# Substitutions in a minibinder against a HicA family toxin

The binder covers a mixed surface on its target, a HicA family toxin of a type II toxin-antitoxin system from Bacteroidota. A helical stretch offers small residues flanked by charged, polar and aromatic ones, and the neighboring strands and loops add hydrophobic patches. All structures and binding outcomes here come from computational prediction, not from experimental measurement.

Target sequence: MRTISVFEDMEPTYAELSDALIKLGFEDKNTAESFRFYNKKHDLMILLPSKKLHQRLDAGRFGAISSQIEHFGIIRHIDDLGKMIKLRRLATETTLS

Starting binder, 80 residues: SKLRYVLQQRDLMSSLIRRYGDDAADLDRVEIILAHVFEDLREYVKENPELRRLVARMREYFAGRFRRLRRRLRRRRRRR

The binder's first helix lies against target Ser67, Gln68, His71 and Phe72, while its second crosses target Phe7 and the region from Asp58 to Ala64. Each mutant is made from the incumbent, the best binder so far, and compared with it.

1. The first mutant combines p.Leu12Asp, p.Asp26Glu and p.His36Tyr. Binder Leu12 rests against target Ser67, Gln68 and His71, and binder Asp26 hydrogen-bonds to the backbone of target Ile4. Binder His36 hydrogen-bonds to target Asp58 while lying on Gly60 and Arg61. Predicted binding is weaker, so the starting design stays. No reliable pose emerges, but burying a charge in place of leucine is a plausible cost.

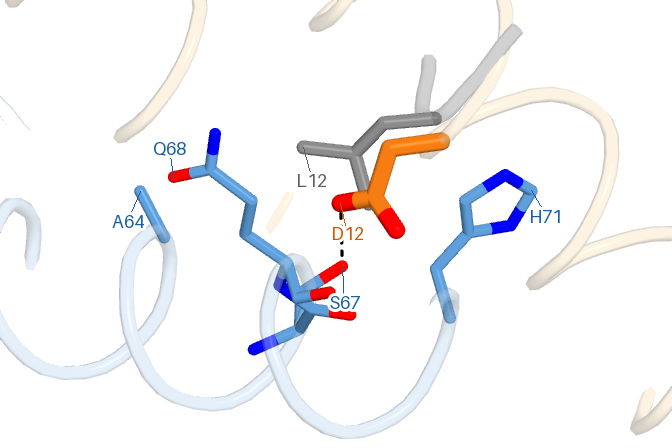
The p.Leu12Asp site near target Ser67, Gln68 and His71, with the old side chain gray, the new one orange and target residues blue. Here and below, any dashes link polar atoms that lie close in one sampled model; some don't hold up in repeat predictions, and the text doesn't count them.

2. Next, p.Tyr5Phe removes the hydroxyl from a ring touching target Met45 and Leu47, while p.Leu12Asn and p.Asp26Glu revisit the contacts with the target's helix and Ile4. Predicted binding is about the same, and the incumbent stays. Binder Phe5 keeps target Leu47, and binder Glu26 only grazes target Phe7. Binder Asn12 hydrogen-bonds to target Ser67 and still meets His71, suggesting that this position tolerates a neutral polar group.

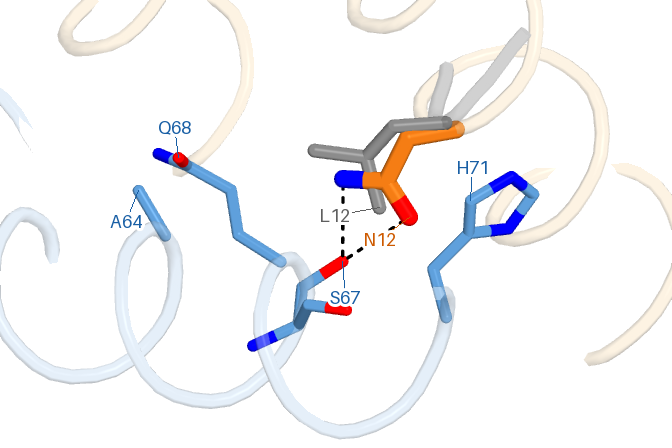
The p.Leu12Asn site with target Ala64, Ser67, Gln68 and His71.

3. This mutant carries p.Arg4Pro, p.Gln9Val and p.Asp40Glu. Binder Arg4 and Asp40 form salt bridges with target Asp43 and Arg61, respectively, and binder Gln9 hydrogen-bonds to target Gln68. The set is expected to hurt and is dropped. Its placement is uncertain, but proline can disturb a helix and valine has no side-chain hydrogen bond to offer, so either could contribute.

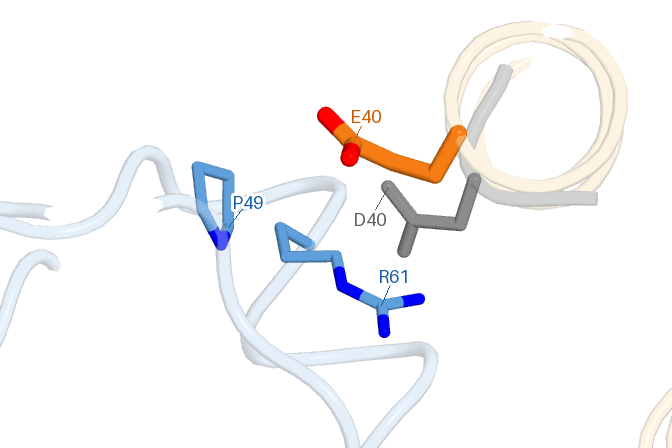
The p.Asp40Glu site with target Pro49 and Arg61.

4. On its own, p.Arg29Lys changes a binder residue that leans on target Ile4 and Phe7. The substitution is computed to be neutral and is not kept. Lysine preserves that packing and adds a hydrogen bond to the backbone of target Ile4. A long, positively charged side chain of either kind seems to serve.

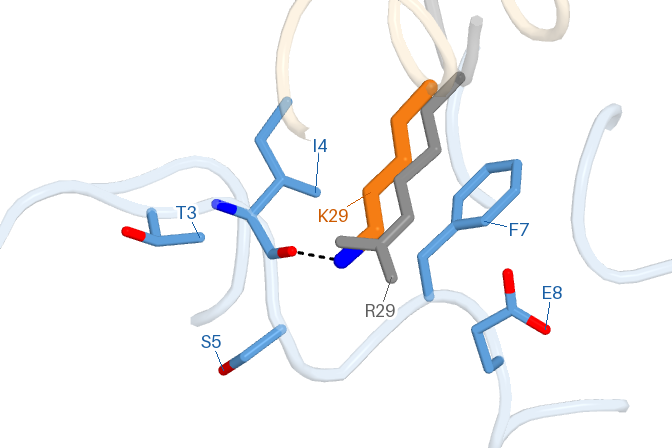
The p.Arg29Lys site with target Thr3, Ile4, Ser5, Phe7 and Glu8.

5. With p.Arg19Tyr, the binder gives up an arginine that pairs with target Glu70 but also sits near the like charge of target Arg2. This is predicted to weaken binding, and the arginine stays. The mutant has no dependable pose to inspect. The salt bridge may be worth more than any relief from repulsion.

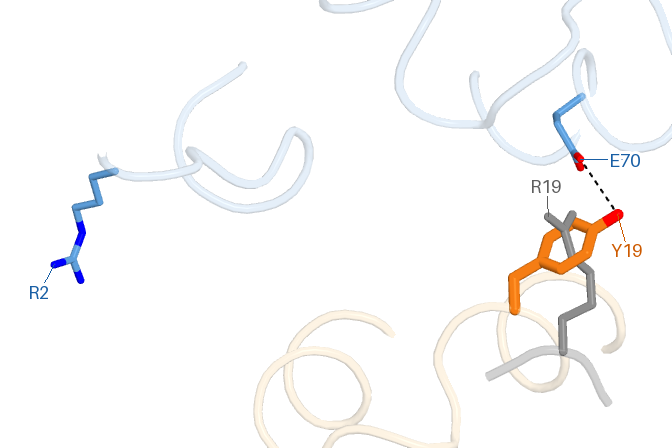
The p.Arg19Tyr site with target Arg2 and Glu70.

6. Here p.Asp26Ala removes the side chain bonded to the backbone of target Ile4, and p.His36Tyr enlarges the ring beside target Asp58, Gly60 and Arg61. The pair is predicted to strengthen binding and becomes the incumbent. Binder Ala26 makes no lasting contact, while Tyr36 retains the histidine's hydrogen bond and packing partners. A larger ring may better cover the space over the glycine, though the credit cannot be divided. Tyrosine was also present in mutant 1, which points suspicion there toward Asp12.

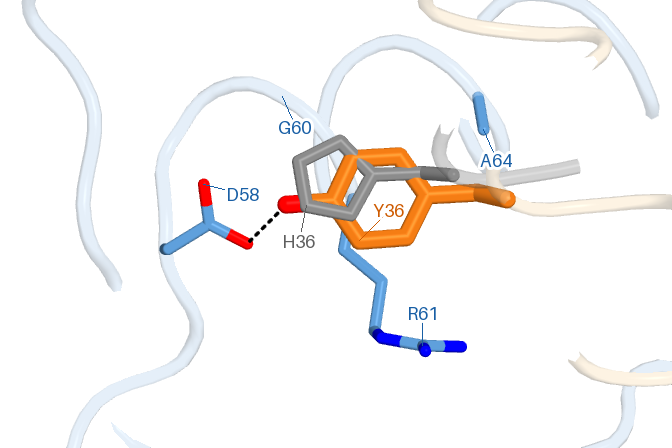
The p.His36Tyr site with target Asp58, Gly60, Arg61 and Ala64.

7. The substitutions are now p.Arg19Lys, p.Asp23Trp and p.Tyr36Asp. Binder Arg19 pairs with target Glu70, Asp23 lies in a binder loop without steady contact, and binder Tyr36 covers target Gly60 and Arg61. The result is a large predicted loss, and none is kept. Without a trustworthy pose the cause is open, but aspartate at 36 removes the ring and could repel target Asp58.

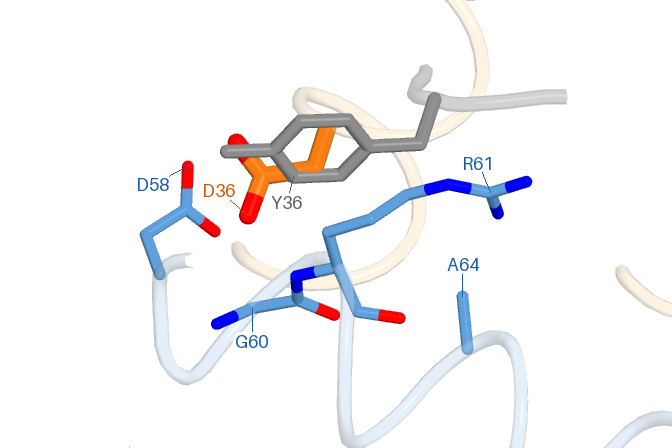
The p.Tyr36Asp site with target Asp58, Gly60, Arg61 and Ala64.

8. In this mutant, p.Tyr36Gln replaces the ring bonded to target Asp58, and p.Tyr44Ile replaces one resting on target Leu47. Predicted binding is much weaker, so the incumbent stands. The complex cannot be placed with confidence. Glutamine can form hydrogen bonds but lacks a broad flat face, which may matter, although either substitution could be responsible.

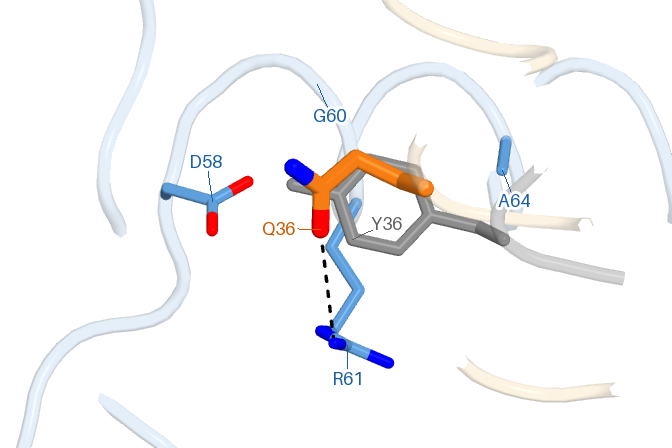
The p.Tyr36Gln site with target Asp58, Gly60, Arg61 and Ala64.

9. The single substitution p.Glu39Phe removes a salt bridge to target Arg61. Predicted binding hardly changes, and glutamate is retained. The phenylalanine only brushes the arginine. The bridge therefore looks dispensable, perhaps because binder Asp40 also pairs with that residue.

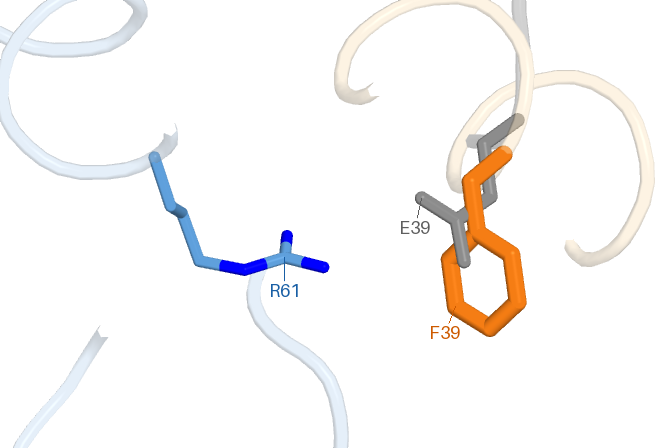
The p.Glu39Phe site with target Arg61.

10. Now p.Gln9Asn shortens the binder's link to target Gln68, while p.Glu39Arg and p.Asp40Ser replace the acids paired with target Arg61. The combination is computed to be unfavorable and is discarded. No clear pose results. Removing both acids and adding a positive charge near the arginine is a likely cost, though the shorter amide may contribute.

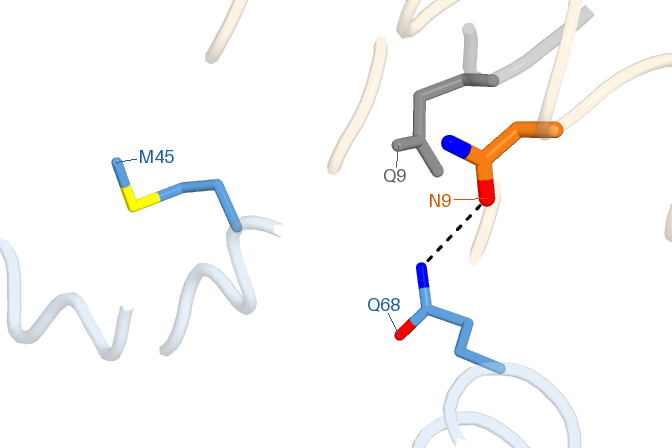
The p.Gln9Asn site with target Met45 and Gln68.

11. This mutant joins p.Ser15Glu, p.Ala26Met and p.Ile33Thr. Binder Ser15 skims target His71, binder Ala26 has no steady partner, and binder Ile33 sits on target Gly63 and Ala64. These changes are expected to hurt greatly and are not adopted. The binding mode is unresolved, but the smaller, more polar threonine may cover that nonpolar patch poorly.

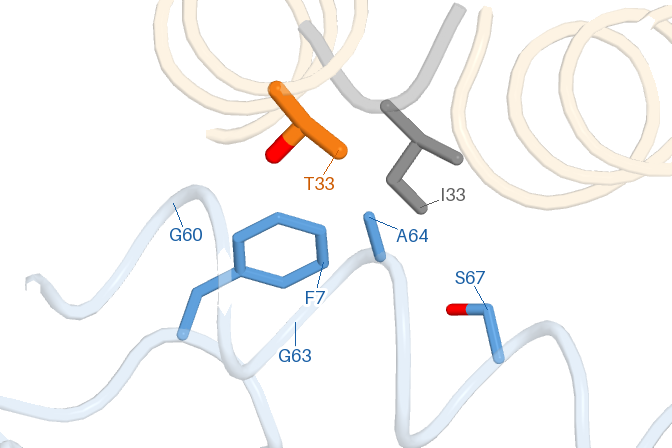
The p.Ile33Thr site with target Phe7, Gly60, Gly63, Ala64 and Ser67.

12. Next come p.Tyr5Ile, p.Tyr36Gln and p.Glu39Tyr. Binder Tyr5 touches target Met45 and Leu47, binder Tyr36 meets target Asp58, Gly60 and Arg61, and binder Glu39 pairs with that same arginine. Predicted binding is far weaker, leaving the incumbent in place. Again no pose is reliable. Every mutant lacking a ring at 36 has fared badly, suggesting that the ring matters, though none isolates it.

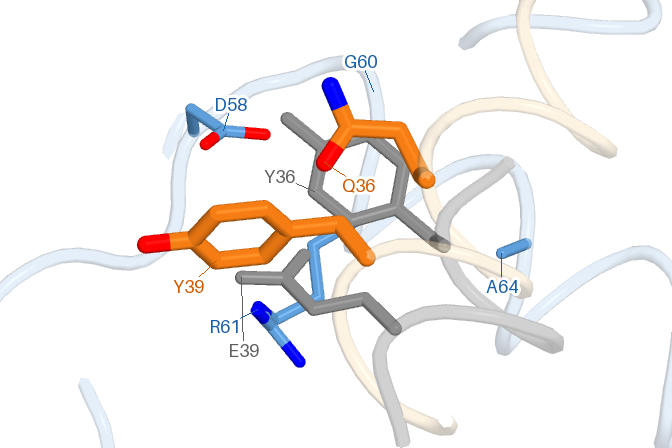
The p.Tyr36Gln and p.Glu39Tyr sites with target Asp58, Gly60, Arg61 and Ala64.

13. The lone substitution p.Gln8Arg lengthens a first-helix residue that hydrogen-bonds to the backbone of target Asp43 and touches Phe72. It brings a large predicted gain and becomes the incumbent. Arginine keeps the Phe72 contact but bonds to the backbone of target His42 instead. Binder Tyr5 trades its packing on target Met45 and Leu47 for Leu44 and Phe72, and gains a hydrogen bond to the Met45 backbone. Binder Tyr44 loses target Leu47. The arginine's longer reach may let the first helix settle more favorably against the target's strand.

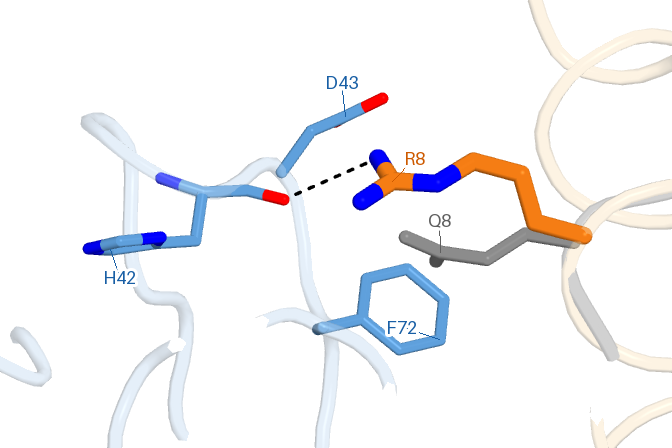
The p.Gln8Arg site with target His42, Asp43 and Phe72, the old binder laid onto the new pose.

14. This mutant brings together p.Lys2Ala, p.Gln9His and p.Tyr44Ile. Binder Lys2 and Tyr44 now lack steady contacts, while binder Gln9 bonds to target Gln68 and touches Phe72. The set is expected to help, and all three are carried forward. Binder Ala2 remains out of contact, His9 keeps glutamine's interactions and also packs against target Gln68, and binder Ile44 restores contact with target Leu47. Either packing change could explain the gain. Isoleucine's presence here makes Gln36 the likelier problem in mutant 8, though the background differs.

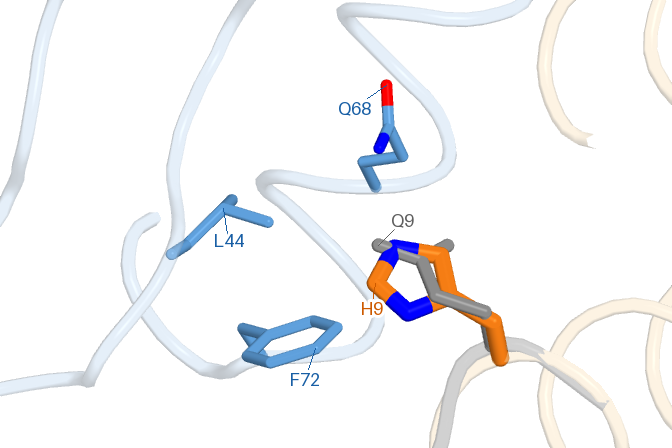
The p.Gln9His site with target Leu44, Gln68 and Phe72.

15. The substitutions here are p.Tyr5Met, p.Asp11Leu and p.Arg29Glu. Binder Tyr5 engages target Leu44, Met45 and Phe72, and binder Asp11 grazes target His71. Binder Arg29 now holds target Phe7 by packing and a backbone hydrogen bond, and pairs with Asp9. The mutant is computed to be strongly unfavorable and is set aside. Binder Met5 touches only target Met45, and binder Leu11 remains marginal. Binder Glu29 hydrogen-bonds along target Ser5 to Phe7 but loses the salt bridge, and binder Glu39 parts from target Arg61. The new bonds apparently cannot offset the missing ring and charge pairs.

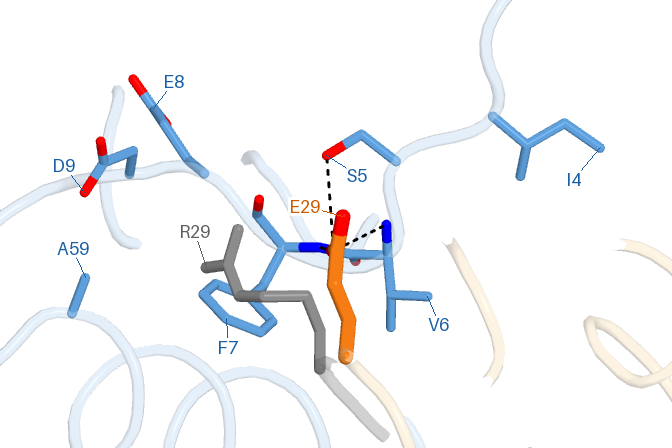
The p.Arg29Glu site with target Ile4 through Asp9 and Ala59.

16. With p.Ile33Leu, an isomer replaces the binder residue lying on target Phe7, Gly63 and Ala64. Predicted binding is essentially unchanged, and isoleucine stays. Leucine meets the same partners, while binder Arg29 and Val30 pick up target Val6 and binder Leu16 loses target Ser67. Hydrophobic bulk seems more important here than the position of the branch.

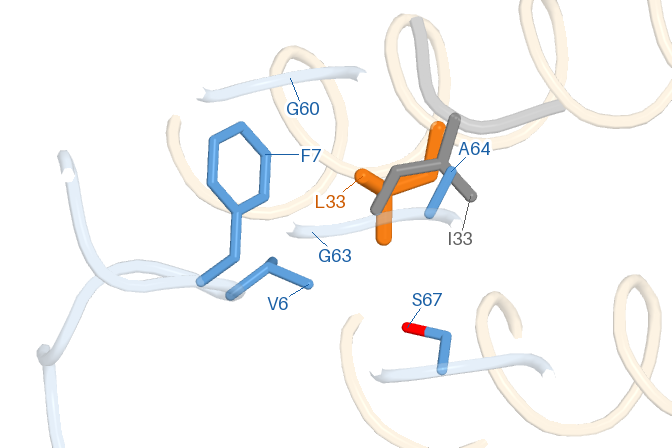
The p.Ile33Leu site with target Val6, Phe7, Gly60, Gly63, Ala64 and Ser67.

The best design is mutant 14, carrying p.Lys2Ala, p.Gln8Arg, p.Gln9His, p.Asp26Ala, p.His36Tyr and p.Tyr44Ile. Its predicted binding is far stronger than that of the start, and its interface is modelled with confidence.

Final sequence: SALRYVLRHRDLMSSLIRRYGDDAAALDRVEIILAYVFEDLREIVKENPELRRLVARMREYFAGRFRRLRRRLRRRRRRR

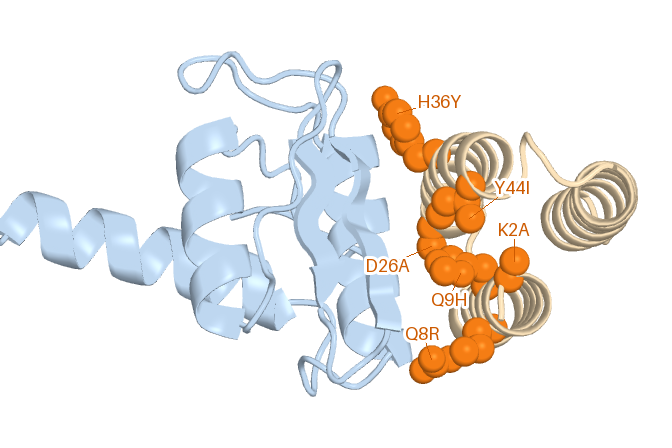
The final complex, with the target pale blue, the binder pale orange and side chains that differ from the start as orange spheres.

On the binder's first helix, the predictions favor arginine at 8, the only gain traced to a single substitution, reaching the backbone of target His42. Beside it, binder Tyr5 and His9 gather around target Phe72 and hydrogen-bond to the Met45 backbone and Gln68, respectively. An uncharged residue suits binder position 12, and arginine at 19 suits target Glu70.

On the second helix, they favor a long positive side chain at 29 near target Phe7 and Asp9, and isoleucine or leucine at 33 over target Gly63 and Ala64. Position 36 appears to want a hydrogen-bonding ring beside target Asp58 and Gly60. The final model also pairs binder Asp40 with target Arg61 and binder Glu43 with target Arg36, and sets binder Ile44 against target Leu47.

The predictions argue against tyrosine at binder position 19. More tentatively, since these changes came in groups, they disfavor acids at 12 or 29, threonine at 33, losing the ring at 5 or 36, and removing the negative charge that faces target Arg61.